The target is an NlpC/P60 family protein from Paraburkholderia.

Target sequence: MAGGQNIKTLCENHWARWKADCSGFLKAVAADLDITLTGDANSIIDTIGRAPWTQLGSDADKAVAYAGLGYLVVAGLKATHHGHVVIVMPGQSKPYPLAYWGRYGGVGRKNTAINFSWSHADLANVQYYAIKP

Starting minibinder sequence: QHRRYLTPSEIRALVNRLRREVGELERLRRRGEDVSAMQASLHDQINAVDQQVEDAKEASDDPAAKAQYAADIRTLMRLGAEVAQ

Every structure and binding effect described here is a computational prediction rather than a measurement.

## Trial 1: A40Q and H43S

Together, the A40Q and H43S substitutions sharply reduce predicted affinity for the target. Both sit on binder helix 2, where A40 rests against target H120. Binder H43 hydrogen-bonds to the target backbone at N115, W118 and H120 and lies against N115, S119 and H120.

The variant cannot be placed reliably on the target, so its new contacts are unknown. Serine is probably too short to replace the histidine's network, but the loss cannot be assigned to either substitution alone. The starting design remains the best so far.

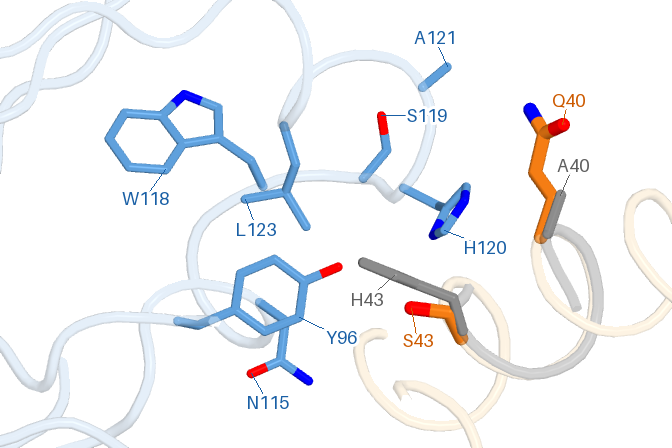
A40Q and H43S, with old side chains in gray, new ones in orange, and target residues including N115, W118, S119 and H120 in blue. Each close-up shows one of several predicted models, with close polar atoms joined by dashes; the text follows the consensus of the predictions, so the two can differ.

## Trial 2: D50E

Introduced into helix 2, D50E compromises predicted affinity. The aspartate forms a salt bridge with target R109 and touches target F116. Glutamate keeps these contacts and also leans on R109, but binder E54 loses its own salt bridge to R109, and binder E58 loses contact with target V107. The charge is unchanged, so the extra length may be unsettling neighboring interactions. D50 stays.

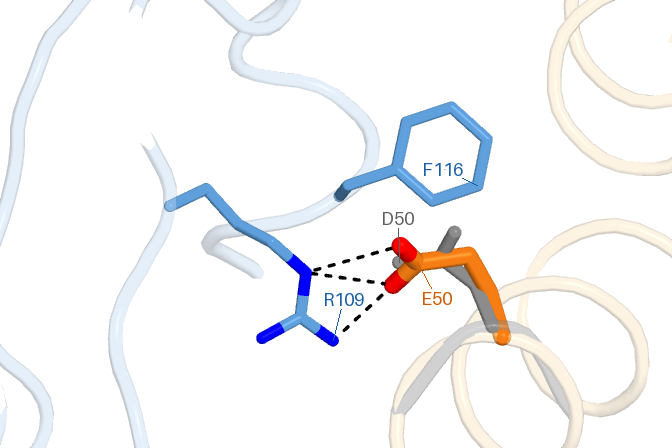
D50E with target R109 and F116.

## Trial 3: M77E

Relative to the best design so far, M77E is predicted to favor complex formation. On binder helix 3, the methionine lies against target F116. Glutamate preserves that contact and adds a salt bridge to target R109. The gain plausibly comes from giving this arginine another acidic partner while the side chain's methylene groups still meet the aromatic ring. M77E is carried forward.

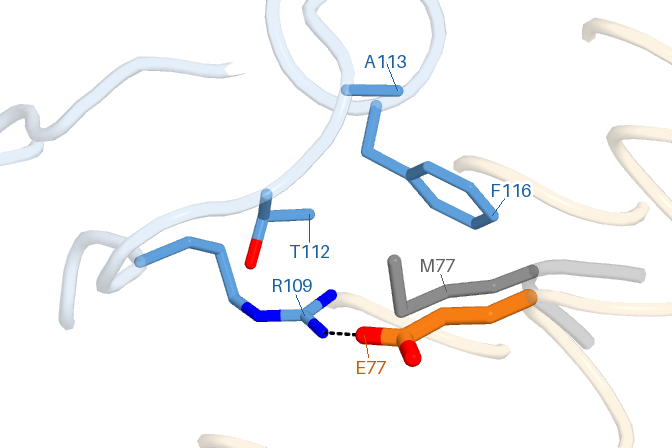
M77E with target R109, T112, A113 and F116.

## Trial 4: N47R

For predicted binding to the target, N47R is beneficial. The asparagine on helix 2 hydrogen-bonds to the backbone of target N115 and W118 and touches F116. Arginine bonds instead to the backbone of target F116 and S117 and lies along F116, S117 and W118. Elsewhere, binder R3 gains a hydrogen bond to the backbone of target G105.

A long side chain with a positive, hydrogen-donating tip likely suits the backbone carbonyls here while covering more surface. N47R joins M77E in the best design so far.

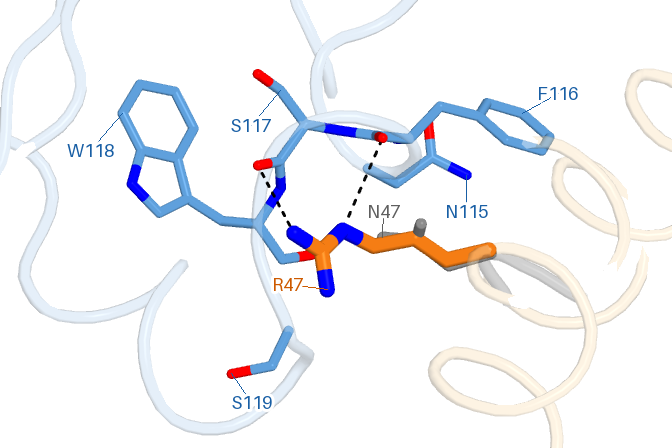
N47R with target residues N115 through S119.

## Trial 5: A81R

Think of A81R as a neutral substitution for predicted binding. Alanine at this helix 3 position only grazes target S93, and the much larger arginine does no more. The position appears too peripheral for the added size and charge to matter. A81 is retained.

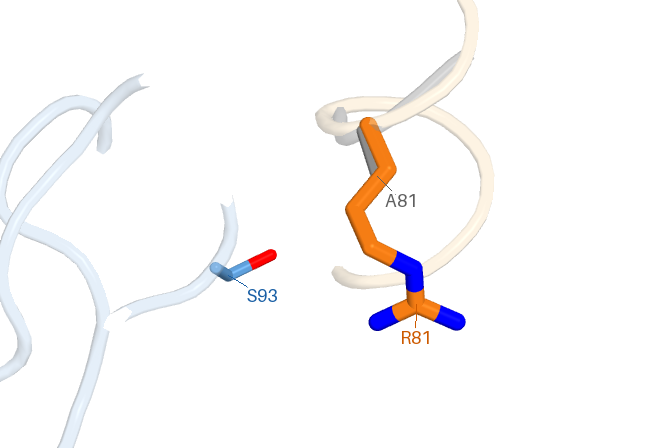
A81R with target S93.

## Trial 6: Q51W

The Q51W substitution is about neutral with respect to predicted affinity. Glutamine on helix 2 sits against target R103. Tryptophan keeps that contact and adds a hydrogen bond to the backbone of target F116, while binder R47 loses its bond to the same residue. The gain and loss may simply cancel, and Q51W is not carried forward.

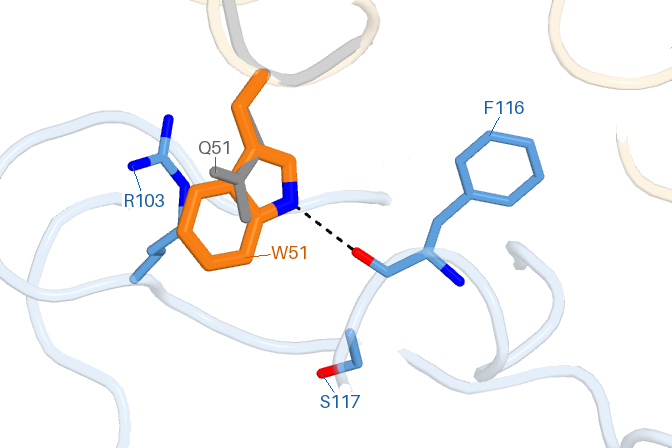
Q51W with target R103, F116 and S117.

## Trial 7: R47E

With R47E introduced into helix 2, predicted affinity is severely compromised. The arginine's hydrogen bonds to the backbone of target F116 and S117 disappear, as does its packing against S117 and W118. Glutamate still touches F116 and forms a salt bridge with target R103, which also gains a hydrogen bond from binder Q51.

A carboxylate cannot donate hydrogen bonds to backbone carbonyls, and the new links to R103 seem a poor exchange for the hold on this stretch of the target. R47 stays.

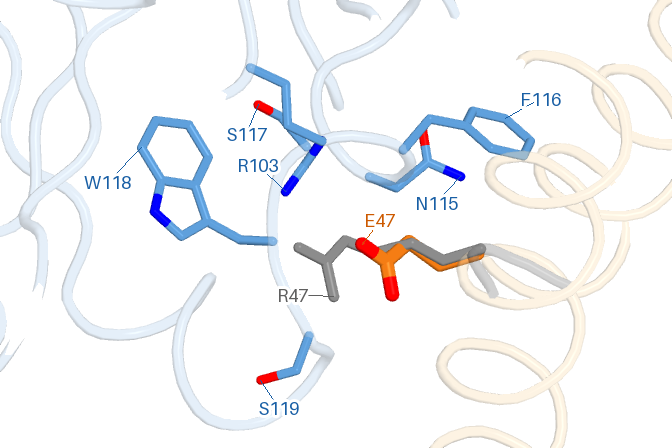
R47E with target R103 and N115 through S119.

## Trial 8: H43V and L76A

Compared with the best design so far, H43V with L76A is predicted to strongly disfavor complex formation. Valine cannot make the side-chain hydrogen bonds that link H43, on helix 2, to the backbone of target N115, W118 and H120. Binder L76, on helix 3, only brushes target F116 before the change. No trustworthy bound arrangement emerges for the variant.

Both variants lacking H43 fare badly, which points toward the histidine, though neither isolates it and L76A might also weaken the binder's own packing. Neither substitution is kept.

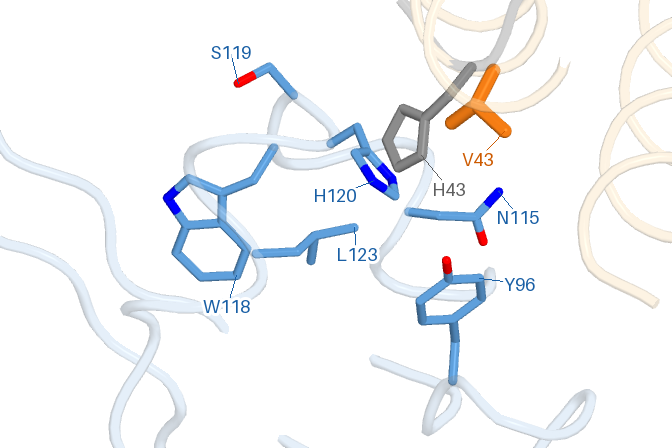
H43V with target Y96, N115, W118, S119, H120 and L123.

## Trial 9: V53A and E54M

For modelled binding, the combination of V53A and E54M is beneficial. Both lie on helix 2, and position 53 makes no lasting contact with the target as either valine or alanine. At position 54, methionine keeps the glutamate's packing against target R109 but gives up the salt bridge.

The contacts alone do not explain the gain. With binder D50 and E77 already paired with R109, another acid may be dispensable, and alanine generally suits a helix better than valine. The effects cannot be separated, and both substitutions are carried forward.

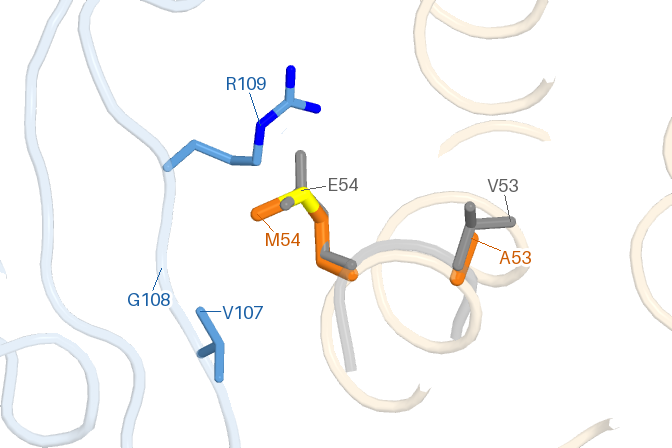
V53A and E54M with target V107, G108 and R109.

## Trial 10: M54A

Think of M54A as neutral for computed binding. Methionine rests against target R109, whereas alanine only skims target V107 and R109. Losing this packing has little effect, which suggests that the previous gain does not depend on the methionine's bulk. The best design so far keeps M54.

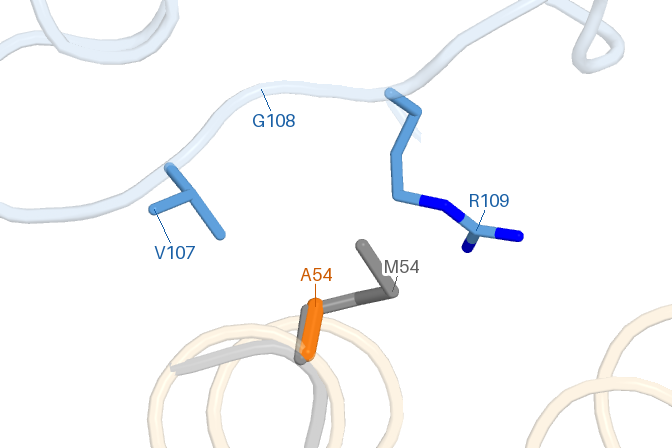
M54A with target V107, G108 and R109.

## Trial 11: E77R

The E77R substitution reduces predicted affinity for the target. The salt bridge from helix 3 to target R109 gives way to a positive charge close to that same arginine. Binder R77 does hydrogen-bond to target T112 and contacts T112 and F116, but these additions apparently do not make up for turning attraction into repulsion. E77 stays.

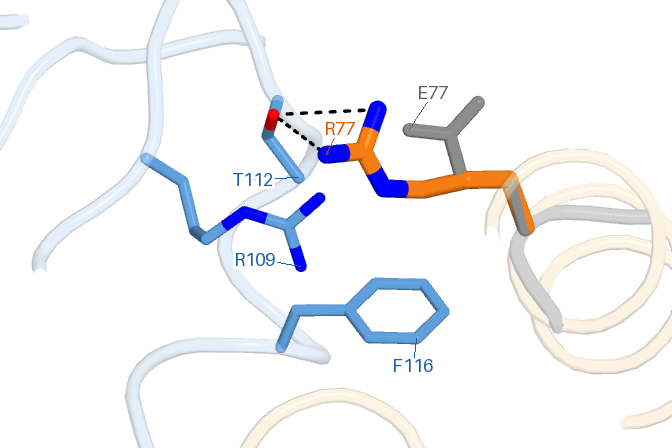
E77R with target R109, T112 and F116.

## Trial 12: M54P

Placed in the binder, M54P gives a predicted affinity that is badly compromised. The methionine's contact with target R109 is lost, and proline finds no stable partner. Binder D55 loses its salt bridge to target R103 and its hydrogen bond to the backbone of target V107, and binder D44 no longer packs against target S119. In exchange, binder R47 bonds to the backbone of target W118 and binder A84 touches target P95.

Since alanine is tolerated here, the likely cause is the backbone: proline lacks an amide hydrogen and can distort helix 2. M54P is dropped.

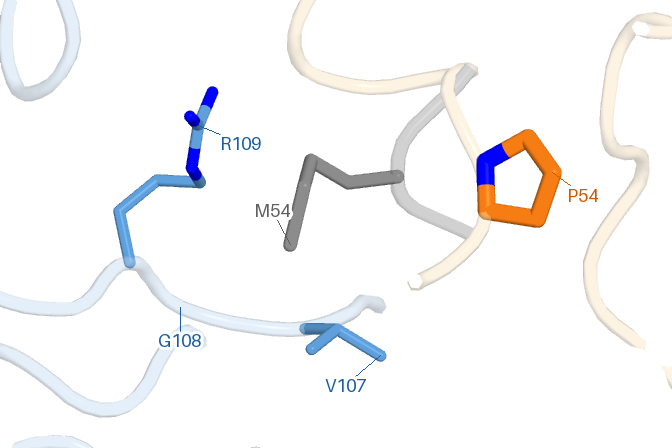
M54P with target V107, G108 and R109.

## Trial 13: E77F

Relative to the best design so far, E77F seems to leave predicted complex formation unaffected. The salt bridge to target R109 is lost, and the phenyl ring settles against target T112, A113 and F116. Binder E58 also loses its packing against target K19. Broader nonpolar contact appears to compensate for the missing charge pair, giving this helix 3 position another way to engage the target. E77 is retained.

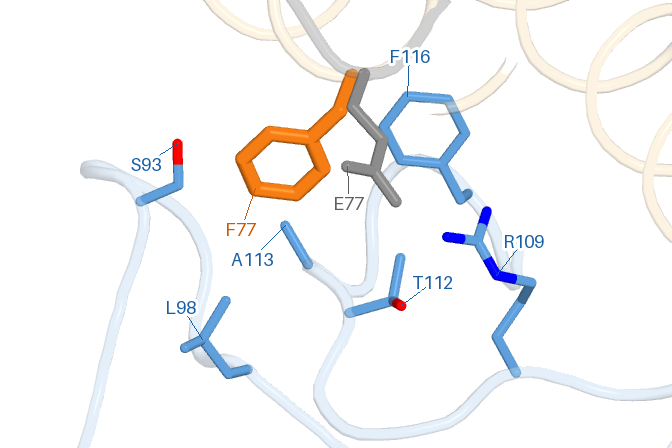
E77F with nearby target residues, including R109, T112, A113 and F116.

## Trial 14: A40K

For predicted binding, A40K is inconsequential. Alanine and lysine both rest against target H120 from helix 2, and the added charge finds no partner. Tolerance of a long side chain here fits the idea that H43S is the more damaging change in trial 1, although glutamine is not tested alone. A40 stays.

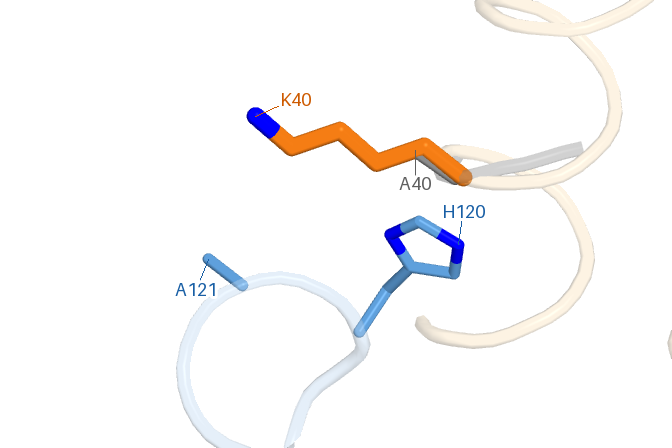
A40K with target H120 and A121.

## Trial 15: R47K and E58D

Think of R47K with E58D as a neutral pair for predicted binding. On helix 2, lysine covers target F116 through S119 as arginine does, but lacks its hydrogen bonds to the backbone of F116 and S117. Farther along, aspartate keeps the glutamate's salt bridge to target K19 and its contact with target V107, while losing the packing against K19.

Unless the substitutions offset each other, reach and positive charge may matter more at position 47 than those particular hydrogen bonds. Neither is carried forward.

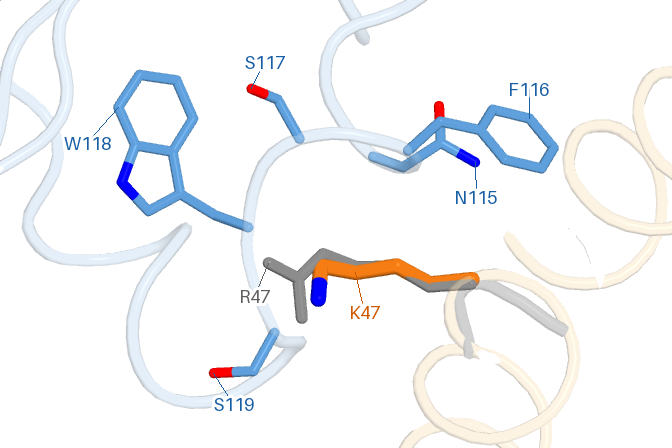
R47K with target residues N115 through S119.

## Trial 16: D50P

The D50P substitution greatly reduces predicted affinity. Proline still touches target F116 but loses the aspartate's salt bridge to target R109. Binder R47 trades its hydrogen bond to the backbone of target F116 for one to W118, and binder E58 stops packing against target K19. The lost charge and a proline within helix 2 probably both contribute. D50 stays.

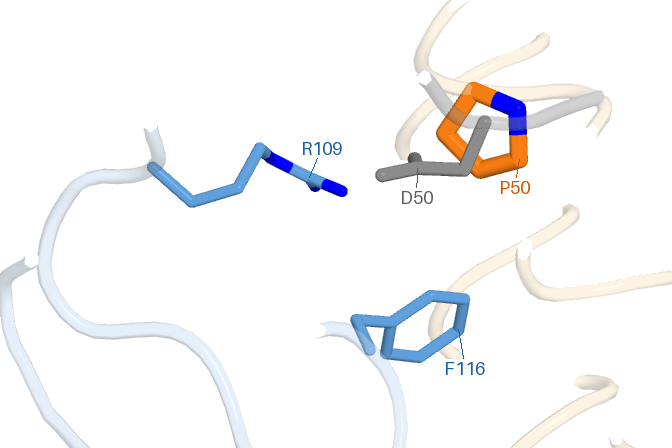
D50P with target R109 and F116.

## Trial 17: Q51H

Introduced into helix 2, Q51H leaves predicted affinity roughly conserved. Like glutamine, histidine lies against target R103. It adds a hydrogen bond from its own backbone to R103 and another to the backbone of target F116, while binder E77 gains packing against target R109. As with tryptophan here, new contacts bring no clear benefit, and the contacts do not show why. Q51 is retained.

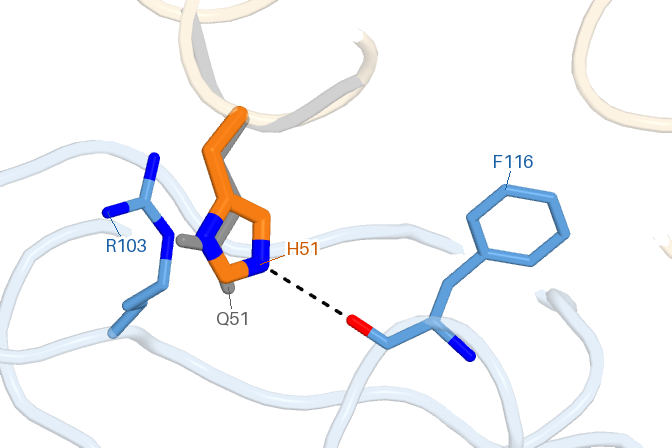
Q51H with target R103 and F116.

## The resulting design

The best design overall is the one from trial 9, carrying N47R, V53A, E54M and M77E. It is predicted to bind far better than the starting design, and its interface is modelled with confidence.

Final sequence: QHRRYLTPSEIRALVNRLRREVGELERLRRRGEDVSAMQASLHDQIRAVDQQAMDAKEASDDPAAKAQYAADIRTLERLGAEVAQ

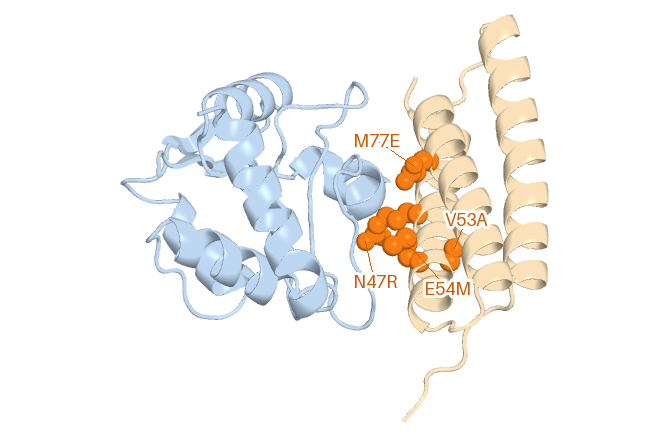
The whole final complex, with the target in pale blue, the binder in pale orange, and the side chains changed by N47R, V53A, E54M and M77E as orange spheres.

## What the target wants

The predictions favor an unbroken helix 2 laid along target N115 through H120. Histidine at binder position 43 appears central, bonding to the target backbone, although it is only ever replaced alongside another residue. Position 47 favors a long, positive side chain: arginine improves on asparagine, and lysine is tolerated when paired with E58D. Binder D44 and I46 also contact this stretch but are not varied.

Around target R109 and F116, the predictions favor aspartate at binder position 50 and either glutamate or phenylalanine at 77, the former for charge pairing and the latter for packing. With alanine at 53, position 54 needs no acid, and methionine and alanine serve about equally. Binder D55 and E58 supply acidic partners for target R103 and K19, though the need for those charges is untested. The larger side chains tried at 40, 51 and 81 offer no predicted advantage.

The predictions argue against proline at 50 or 54, an acid at 47, arginine at 77, lengthening D50 to glutamate and, with less certainty, replacing H43.